Point mutations in a minibinder against an IS200-like transposase domain

The target is the transposase IS200-like domain-containing protein from Planctomycetota.

Target sequence: MPRLIGYHWVKSCYGQWFPGDERGHWSEAWDEQIGYIEPHILHPGDPMRRRMAEERTKHPPAVLDNTMIRVVADTIANCSTASDWNVAAIAIEPTHVHLAMTQTARDVNKTVKWLAYQTAKSIHRLTSHTGPVWCKGRWLEFIDDASHWENLNRYINEHNERRYGTPHPFHFVIQ

Starting binder: MSKDKDKIDITIGMLVDADDKSWAQSLLIVKTPDGKEYRFVLVKKRVKSEEEYLKLIQKYKKKYRDFINNQ

Modelled complex:
Amino acid sequence: MPRLIGYHWVKSCYGQWFPGDERGHWSEAWDEQIGYIEPHILHPGDPMRRRMAEERTKHPPAVLDNTMIRVVADTIANCSTASDWNVAAIAIEPTHVHLAMTQTARDVNKTVKWLAYQTAKSIHRLTSHTGPVWCKGRWLEFIDDASHWENLNRYINEHNERRYGTPHPFHFVIQ
Amino acid sequence: MSKDKDKIDITIGMLVDADDKSWAQSLLIVKTPDGKEYRFVLVKKRVKSEEEYLKLIQKYKKKYRDFINNQ
Repeated sequence: MPRLIGYHWVKSCYGQWFPGDERGHWSEAWDEQIGYIEPHILHPGDPMRRRMAEERTKHPPAVLDNTMIRVVADTIANCSTASDWNVAAIAIEPTHVHLAMTQTARDVNKTVKWLAYQTAKSIHRLTSHTGPVWCKGRWLEFIDDASHWENLNRYINEHNERRYGTPHPFHFVIQ
Repeated sequence: MSKDKDKIDITIGMLVDADDKSWAQSLLIVKTPDGKEYRFVLVKKRVKSEEEYLKLIQKYKKKYRDFINNQ
């Protein structure tokens, strides 16, 4: 049985660009080596950009300072401890979060929605930030390939190397 | 089982907008050994579970194998 290894969750701060929203190839004769997959020819458009533009007209963009980053990290650690999944890699940038999380028996969409809610709640309680924290959209990717998982973990850890001089600045991350 | 042709990475990604007019788009993502990435909009808007993911991904992995075997 193919096994799901985990998920890649990307969450952008309110009013910031959402990664990966403008790509892809749409083809009826997509690739002669792979053959035809029943594609849906409709281009996805830019619905996330419209939502972000609408949100930005209401409040300034959110940018996480070091205190807010620590609050997000601690909150995600607590959520993971209370759950059946672990943090394999995490990068918390001023404008967005990358999380590689292991499998959960629960609905992963509800899980990441819960993470966004808990982190925003903690920021409002523990910092001076009063406006929206996250955009309403998210990226969520299923990962069942070991090379992809290893590349993802490396990609995320490189963010930490640049920011902190170490790939593993958060002690709650598993190996 | 690991041949150059068999090193296709096939997965599903979801772009979800959670406002009042919730919009979600599931994308089949195919990465070929040469590093090219192809994305296809799926009829299924959201994938909620590992079980749903595995059913879908098994379908598309099988389509790839069938195509290779019929060449």

Every structure and every verdict on binding below is computed; none of it has been measured at the bench.

1. The first round makes the mutation L28T in the binder's second strand. In the starting design, which serves as the template, L28 packs against the target's I37. Binding to the target is what is examined for the L28T variant, and the predicted result is a large loss relative to the template, which stays in place. The model finds no reliable placement for the variant, so there are no new contacts to read. Threonine does not reproduce leucine's size and shape, which may be why the fit to I37 fails.

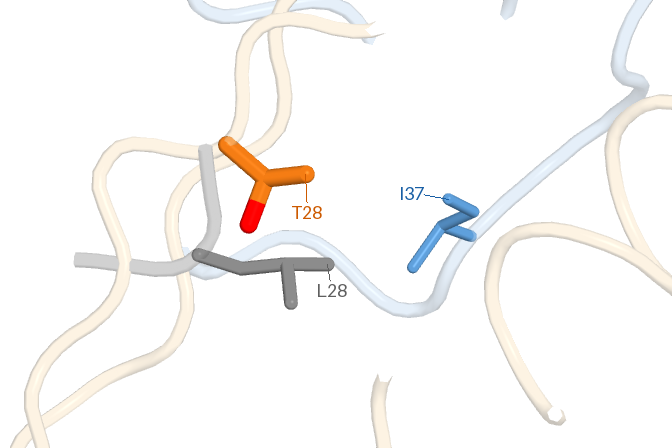
L28T, with the old side chain in gray, the new one in orange and the target's I37 in blue, laid onto the earlier design's pose. Throughout, dashed lines are the polar contacts of just the one model drawn; the discussion ignores those that don't recur across predictions.

2. Next comes G13F, in the binder's first strand. G13 has no side chain to offer and only grazes the target's W139, L140 and E141. Swapping in G13F is predicted to leave a much weaker binder of the target, and the template is unchanged. No dependable pose emerges. A likely reason is bulk: phenylalanine puts a large ring where the template has almost nothing, close against the target.

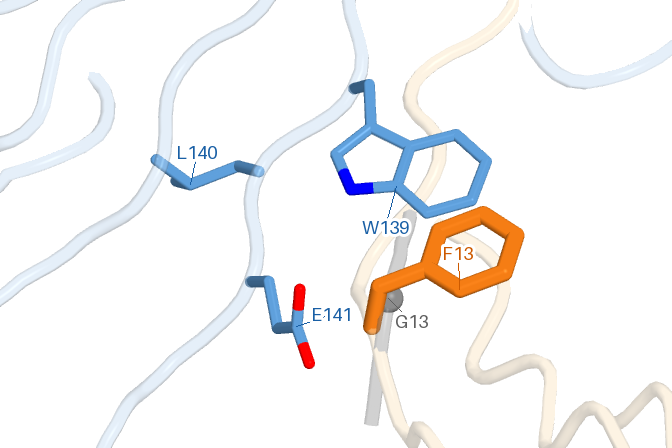
G13F beside the target's W139, L140 and E141.

3. This round tests E50K, on the binder's long second helix. E50 packs against L4, near the target's N-terminus. In the E50K variant, recognition of the target is predicted to be far poorer than in the template, which is kept. The variant's position on the target cannot be modelled with confidence. The mutation turns a negative charge into a positive one, and the target's own R3 sits next to L4 in sequence, so charge repulsion is a plausible cause.

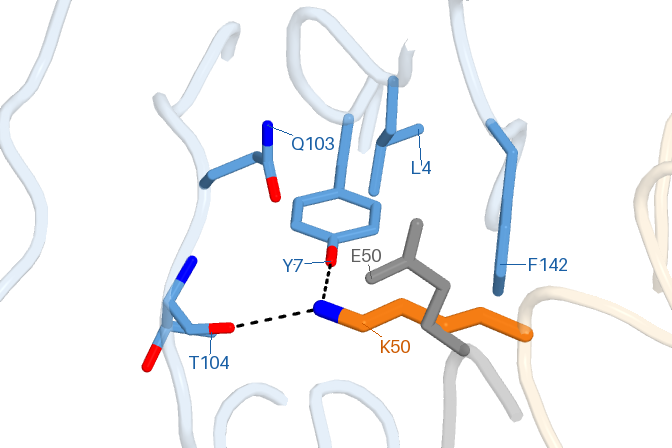
E50K with the target's L4, Y7, Q103, T104 and F142.

4. F67Y falls near the end of the same helix, where F67 packs against the target's Q33, I34 and G35. Put simply, F67Y is predicted to make this binder stick to the target much less tightly, and the template stands. Again the model commits to no binding arrangement. Tyrosine is phenylalanine plus a hydroxyl, so the likely problem is a polar group added where the template has a purely greasy ring.

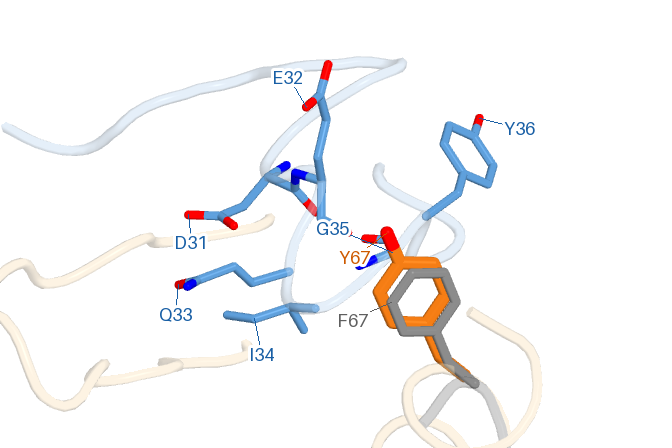
F67Y near the target's D31, E32, Q33, I34, G35 and Y36, laid onto the earlier design's pose.

5. T11M returns to the first strand. T11 packs against the target's E141, and its side chain hydrogen-bonds to the backbone of F142. For the T11M variant, binding to the target is predicted to show a large loss relative to the template, which carries on. No trustworthy pose is available to show what methionine does. Its side chain has no hydroxyl, so the bond to F142 is probably lost.

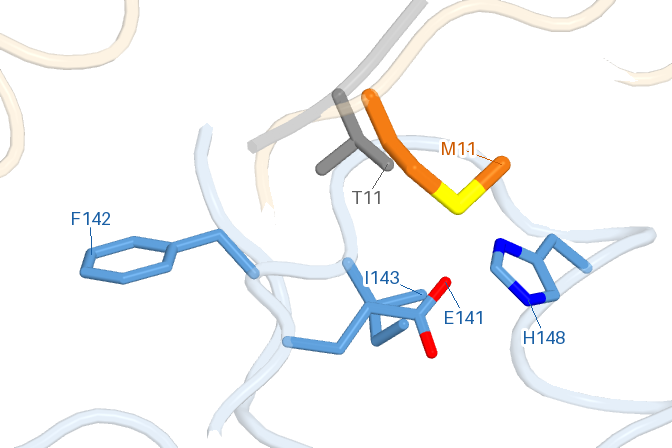
T11M with the target's E141, F142, I143 and H148.

6. Y38F removes a single hydroxyl in the binder's third strand. Y38 packs against the target's H25 and hydrogen-bonds to its D31. Swapping in Y38F is predicted to leave a weaker binder, by a plain margin rather than a collapse, and the template remains. F38 still packs against H25 but has no bond to D31. Elsewhere the binder's R39 gains packing on W139, while its L15 loses contact with F18. The missing hydrogen bond is the simplest explanation, though the shift at L15 may contribute.

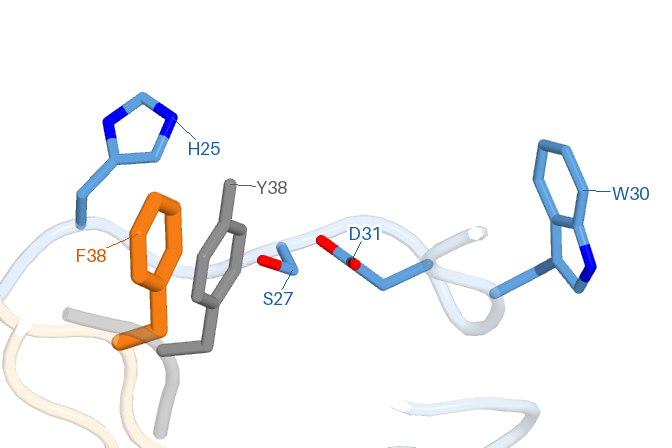
Y38F with the target's H25, S27, W30 and D31.

7. Y53W alters the middle of the second helix. Y53 packs against the target's L4, F142 and D144, and also hydrogen-bonds to D144. In the Y53W variant, recognition of the target is predicted to be much poorer than in the template, so the mutation is dropped. The model cannot settle where this variant sits. Tryptophan is larger and lacks tyrosine's hydroxyl, and either difference could upset a residue that does two jobs at once.

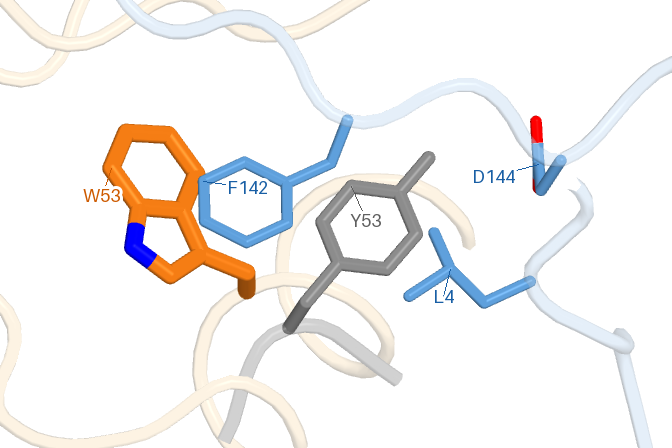
Y53W with the target's L4, F142 and D144.

8. D19Y changes the loop after the first strand. D19 makes no lasting contact with the target in the template. Put simply, D19Y is predicted to make this binder hold the target far less tightly, and the template is retained. No convincing pose results, and the template's contacts do not explain so large an effect.

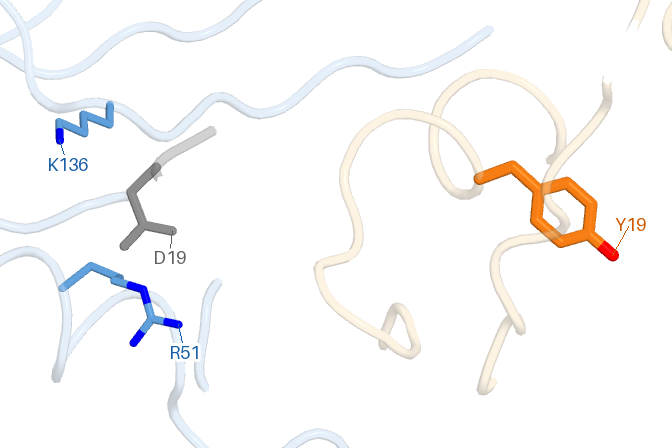
D19Y near the target's R51 and K136, laid onto the earlier design's pose.

9. L28M revisits the strand position facing the target's I37, this time keeping the side chain greasy. Binding of the L28M variant to the target is predicted to fall far below that of the template, which does not change. The computed placement is once more unreliable. Methionine is about as hydrophobic as leucine but longer and more flexible, so side-chain shape seems to matter here as well as greasiness.

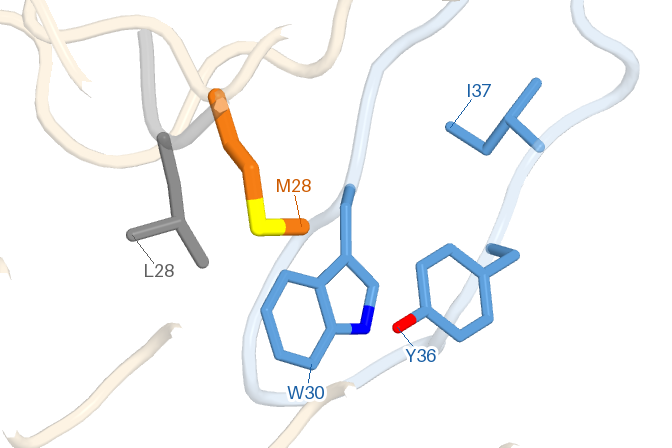
L28M with the target's W30, Y36 and I37.

10. F67G strips the ring from the helix position that packs on the target's Q33, I34 and G35. Swapping in F67G is predicted to leave a weaker binder, plainly but not drastically so, and the template holds. This variant does have a readable pose. G67 makes no steady contact, the binder's Y64 picks up packing on Q33 and its V41 on L42, and the binder's R46 no longer sits near the like-charged R138. The lost ring contacts probably outweigh these small gains.

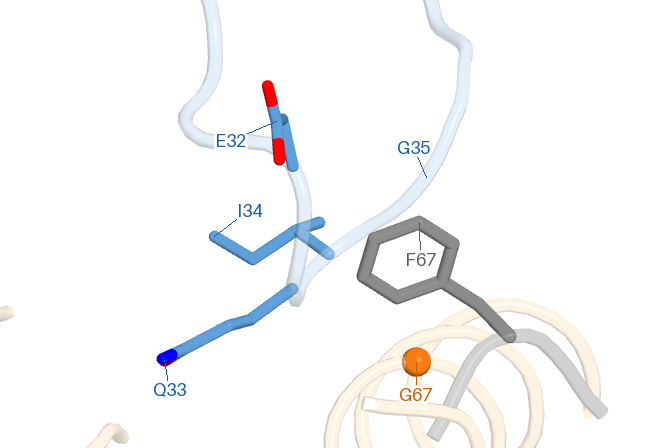
F67G with the target's E32, Q33, I34 and G35.

11. L28F places an aromatic ring at the position that packs against the target's I37. In the L28F variant, recognition of the target is predicted to be much poorer than in the template, which remains in use. There is no firm pose to inspect. Phenylalanine is greasy but bulkier than leucine, so the likely fault is again one of shape.

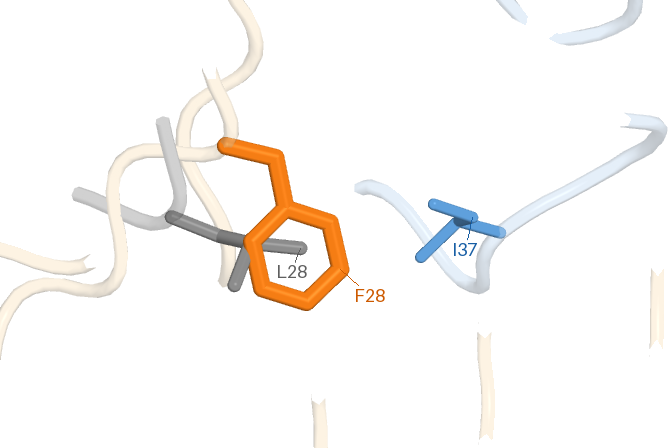
L28F facing the target's I37, laid onto the earlier design's pose.

12. D19A trims the loop aspartate to a methyl group. As before, D19 has no steady partner on the target. Put simply, D19A is predicted to make this binder stick to the target far less tightly, and the template is not replaced. The model offers no pose it can stand behind. Contacts give no explanation for this result either.

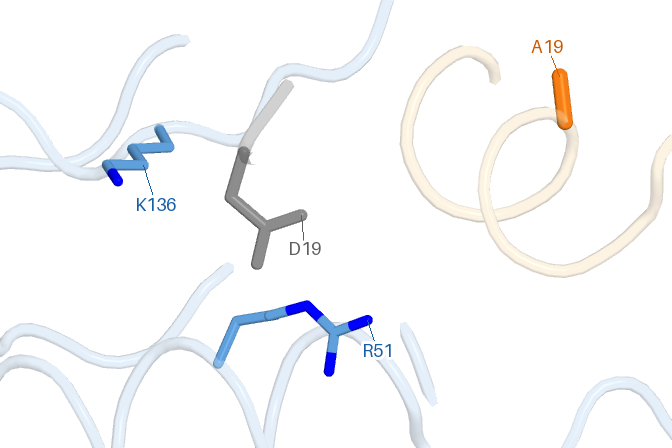
D19A near the target's R51 and K136, laid onto the earlier design's pose.

13. L42N puts a polar amide in the third strand, where L42 only brushes the target's H40. Binding to the target is what is examined here, and the prediction for L42N is a large loss relative to the template, which is kept. The variant cannot be placed with any certainty. So slight a contact does not account for the size of the drop.

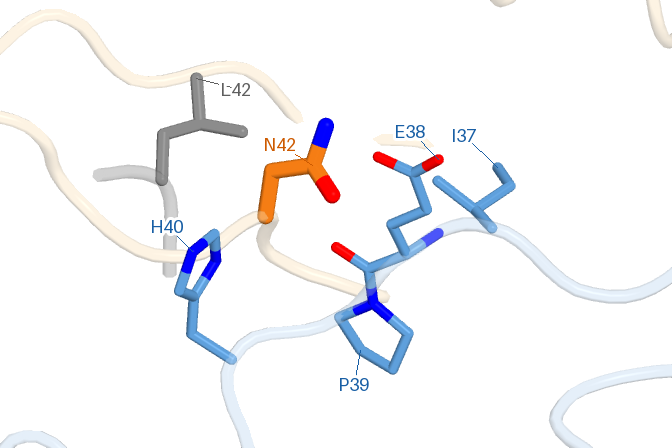
L42N near the target's I37, E38, P39 and H40, laid onto the earlier design's pose.

14. I57M lies on the second helix, where I57 makes only a glancing contact with the target's D144. Swapping in I57M is predicted to leave a much weaker binder of the target, and the template survives. No solid pose comes out of the modelling, and the contacts leave the result unexplained.

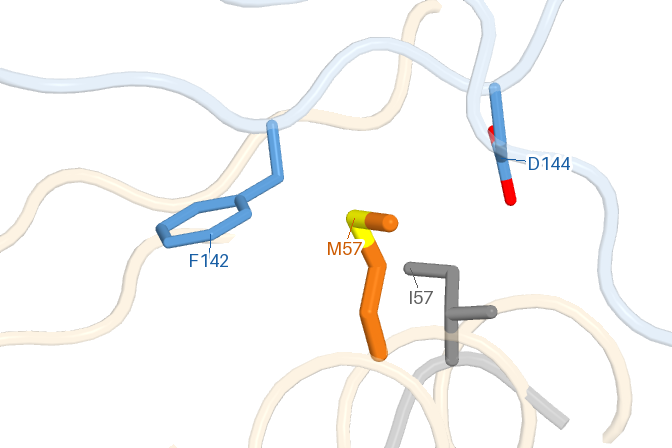
I57M with the target's F142 and D144.

15. D9I replaces an acidic residue at the start of the first strand. D9 hydrogen-bonds to the target's H148 but sits close to D145, which is also negative. In the D9I variant, recognition of the target is predicted to be far better than in the template, and D9I becomes the new template. I9 packs against H148. Elsewhere the binder's K31 forms a salt bridge with E141 and a hydrogen bond to H148, and its D19 forms a salt bridge with K136. Relief from the repulsion at D145 is a likely reason.

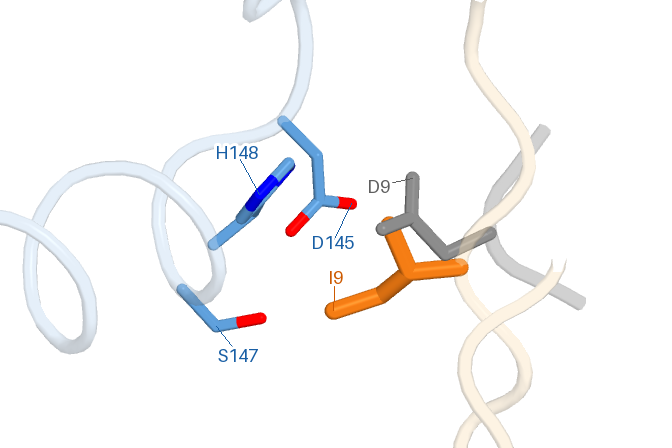
D9I with the target's D145, S147 and H148.

16. Y38F is tried again, now on the D9I template, where Y38 has no steady contact with the target. Put simply, Y38F is predicted to make this binder stick to the target about as well as before, so the template stays. F38 packs against D31 and I34. With no hydrogen bond to D31 left to lose, removing the hydroxyl probably costs little.

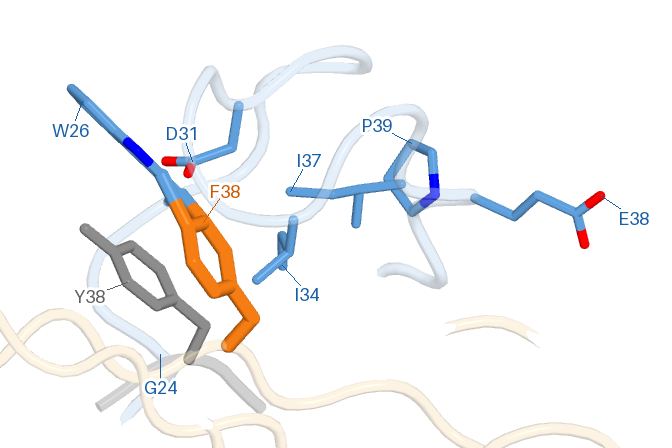
Y38F with the target's G24, W26, D31, I34, I37, E38 and P39.

17. E50R reverses the charge at the helix position that, in the current template, packs against the target's L4 and has its side chain hydrogen-bonded to L4's backbone. For the E50R variant, binding to the target is predicted to show a plain loss relative to the template, which is kept. The binder adopts a different pose, in which R50 hydrogen-bonds to Y7 and packs on F142. As with lysine, a positive charge near R3 is a plausible fault, though the changed pose blurs the comparison.

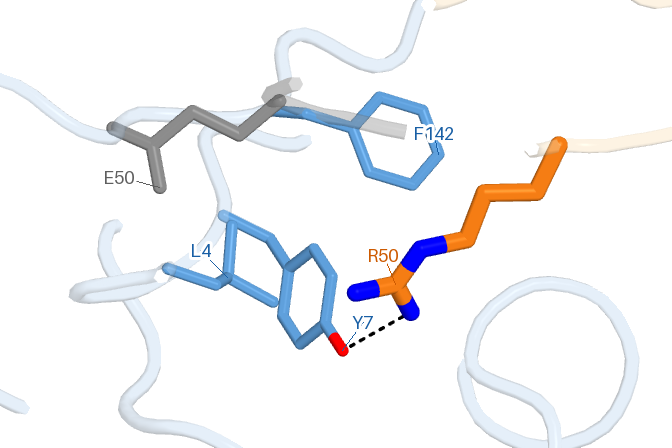
E50R with the target's L4, Y7 and F142, the old binder laid onto the new pose.

18. V47I adds one carbon to a side chain in the loop before the second helix. V47 packs against the target's F142, while its backbone hydrogen-bonds to N109. Swapping in V47I is predicted to leave a stronger binder of the target, and it joins D9I in the template. I47 keeps both contacts. The binder's D19 loses its salt bridge with K136, and its F40 loses packing on W26. The larger greasy side chain may cover F142 better, though the contacts alone do not prove it.

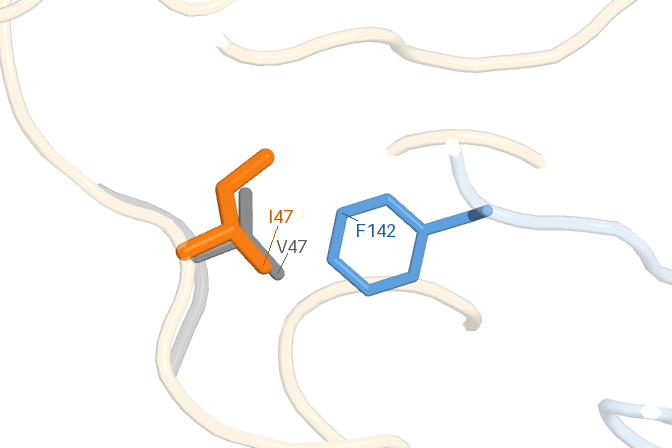
V47I with the target's F142.

The best design of the run is therefore the starting binder carrying D9I/V47I, predicted to bind far better than the start.

Final binder: MSKDKDKIIITIGMLVDADDKSWAQSLLIVKTPDGKEYRFVLVKKRIKSEEEYLKLIQKYKKKYRDFINNQ

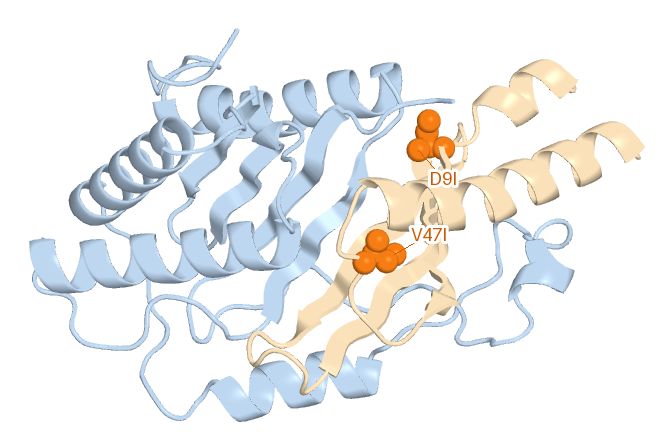
The whole final complex, with the target in pale blue, the binder in pale orange and the side chains that differ from the start as orange spheres.

What the predictions favor is a binder whose first strand pairs with the target strand running from R138 to F142. In the final model, binder residues I12, M14 and V16 make backbone hydrogen bonds to F142, L140 and R138. Within that strand, position 11 favors threonine, which can both pack and hydrogen-bond, and position 13 favors glycine over a bulky ring. Position 9, close to D145 and H148, favors a greasy side chain over an acidic one.

Around W30, I34 and I37, the target wants hydrophobic side chains of the right shape. Position 28 favors leucine over threonine, methionine or phenylalanine. Position 67 favors phenylalanine: losing the ring is predicted to hurt, and adding a hydroxyl to hurt more. Position 38 depends on context, since its hydroxyl seems useful only where it reaches D31.

Near the target's N-terminus, position 50 favors glutamate, which in the final model forms a salt bridge with R3; both positive replacements are predicted to be worse. Position 53 favors tyrosine, which packs on L4 and F142 and hydrogen-bonds to D144. Position 47 favors isoleucine over valine against F142. K61 with D144, and K31 with E141, are complementary charge pairs worth keeping, although neither lysine was varied.

The things to avoid are acidic groups beside D145, positive ones beside R3, and extra bulk where the first strand lies close to the target. Changes at D19, L42 and I57 are also predicted to be costly, but their contacts do not say why, so those positions are best left alone rather than treated as understood.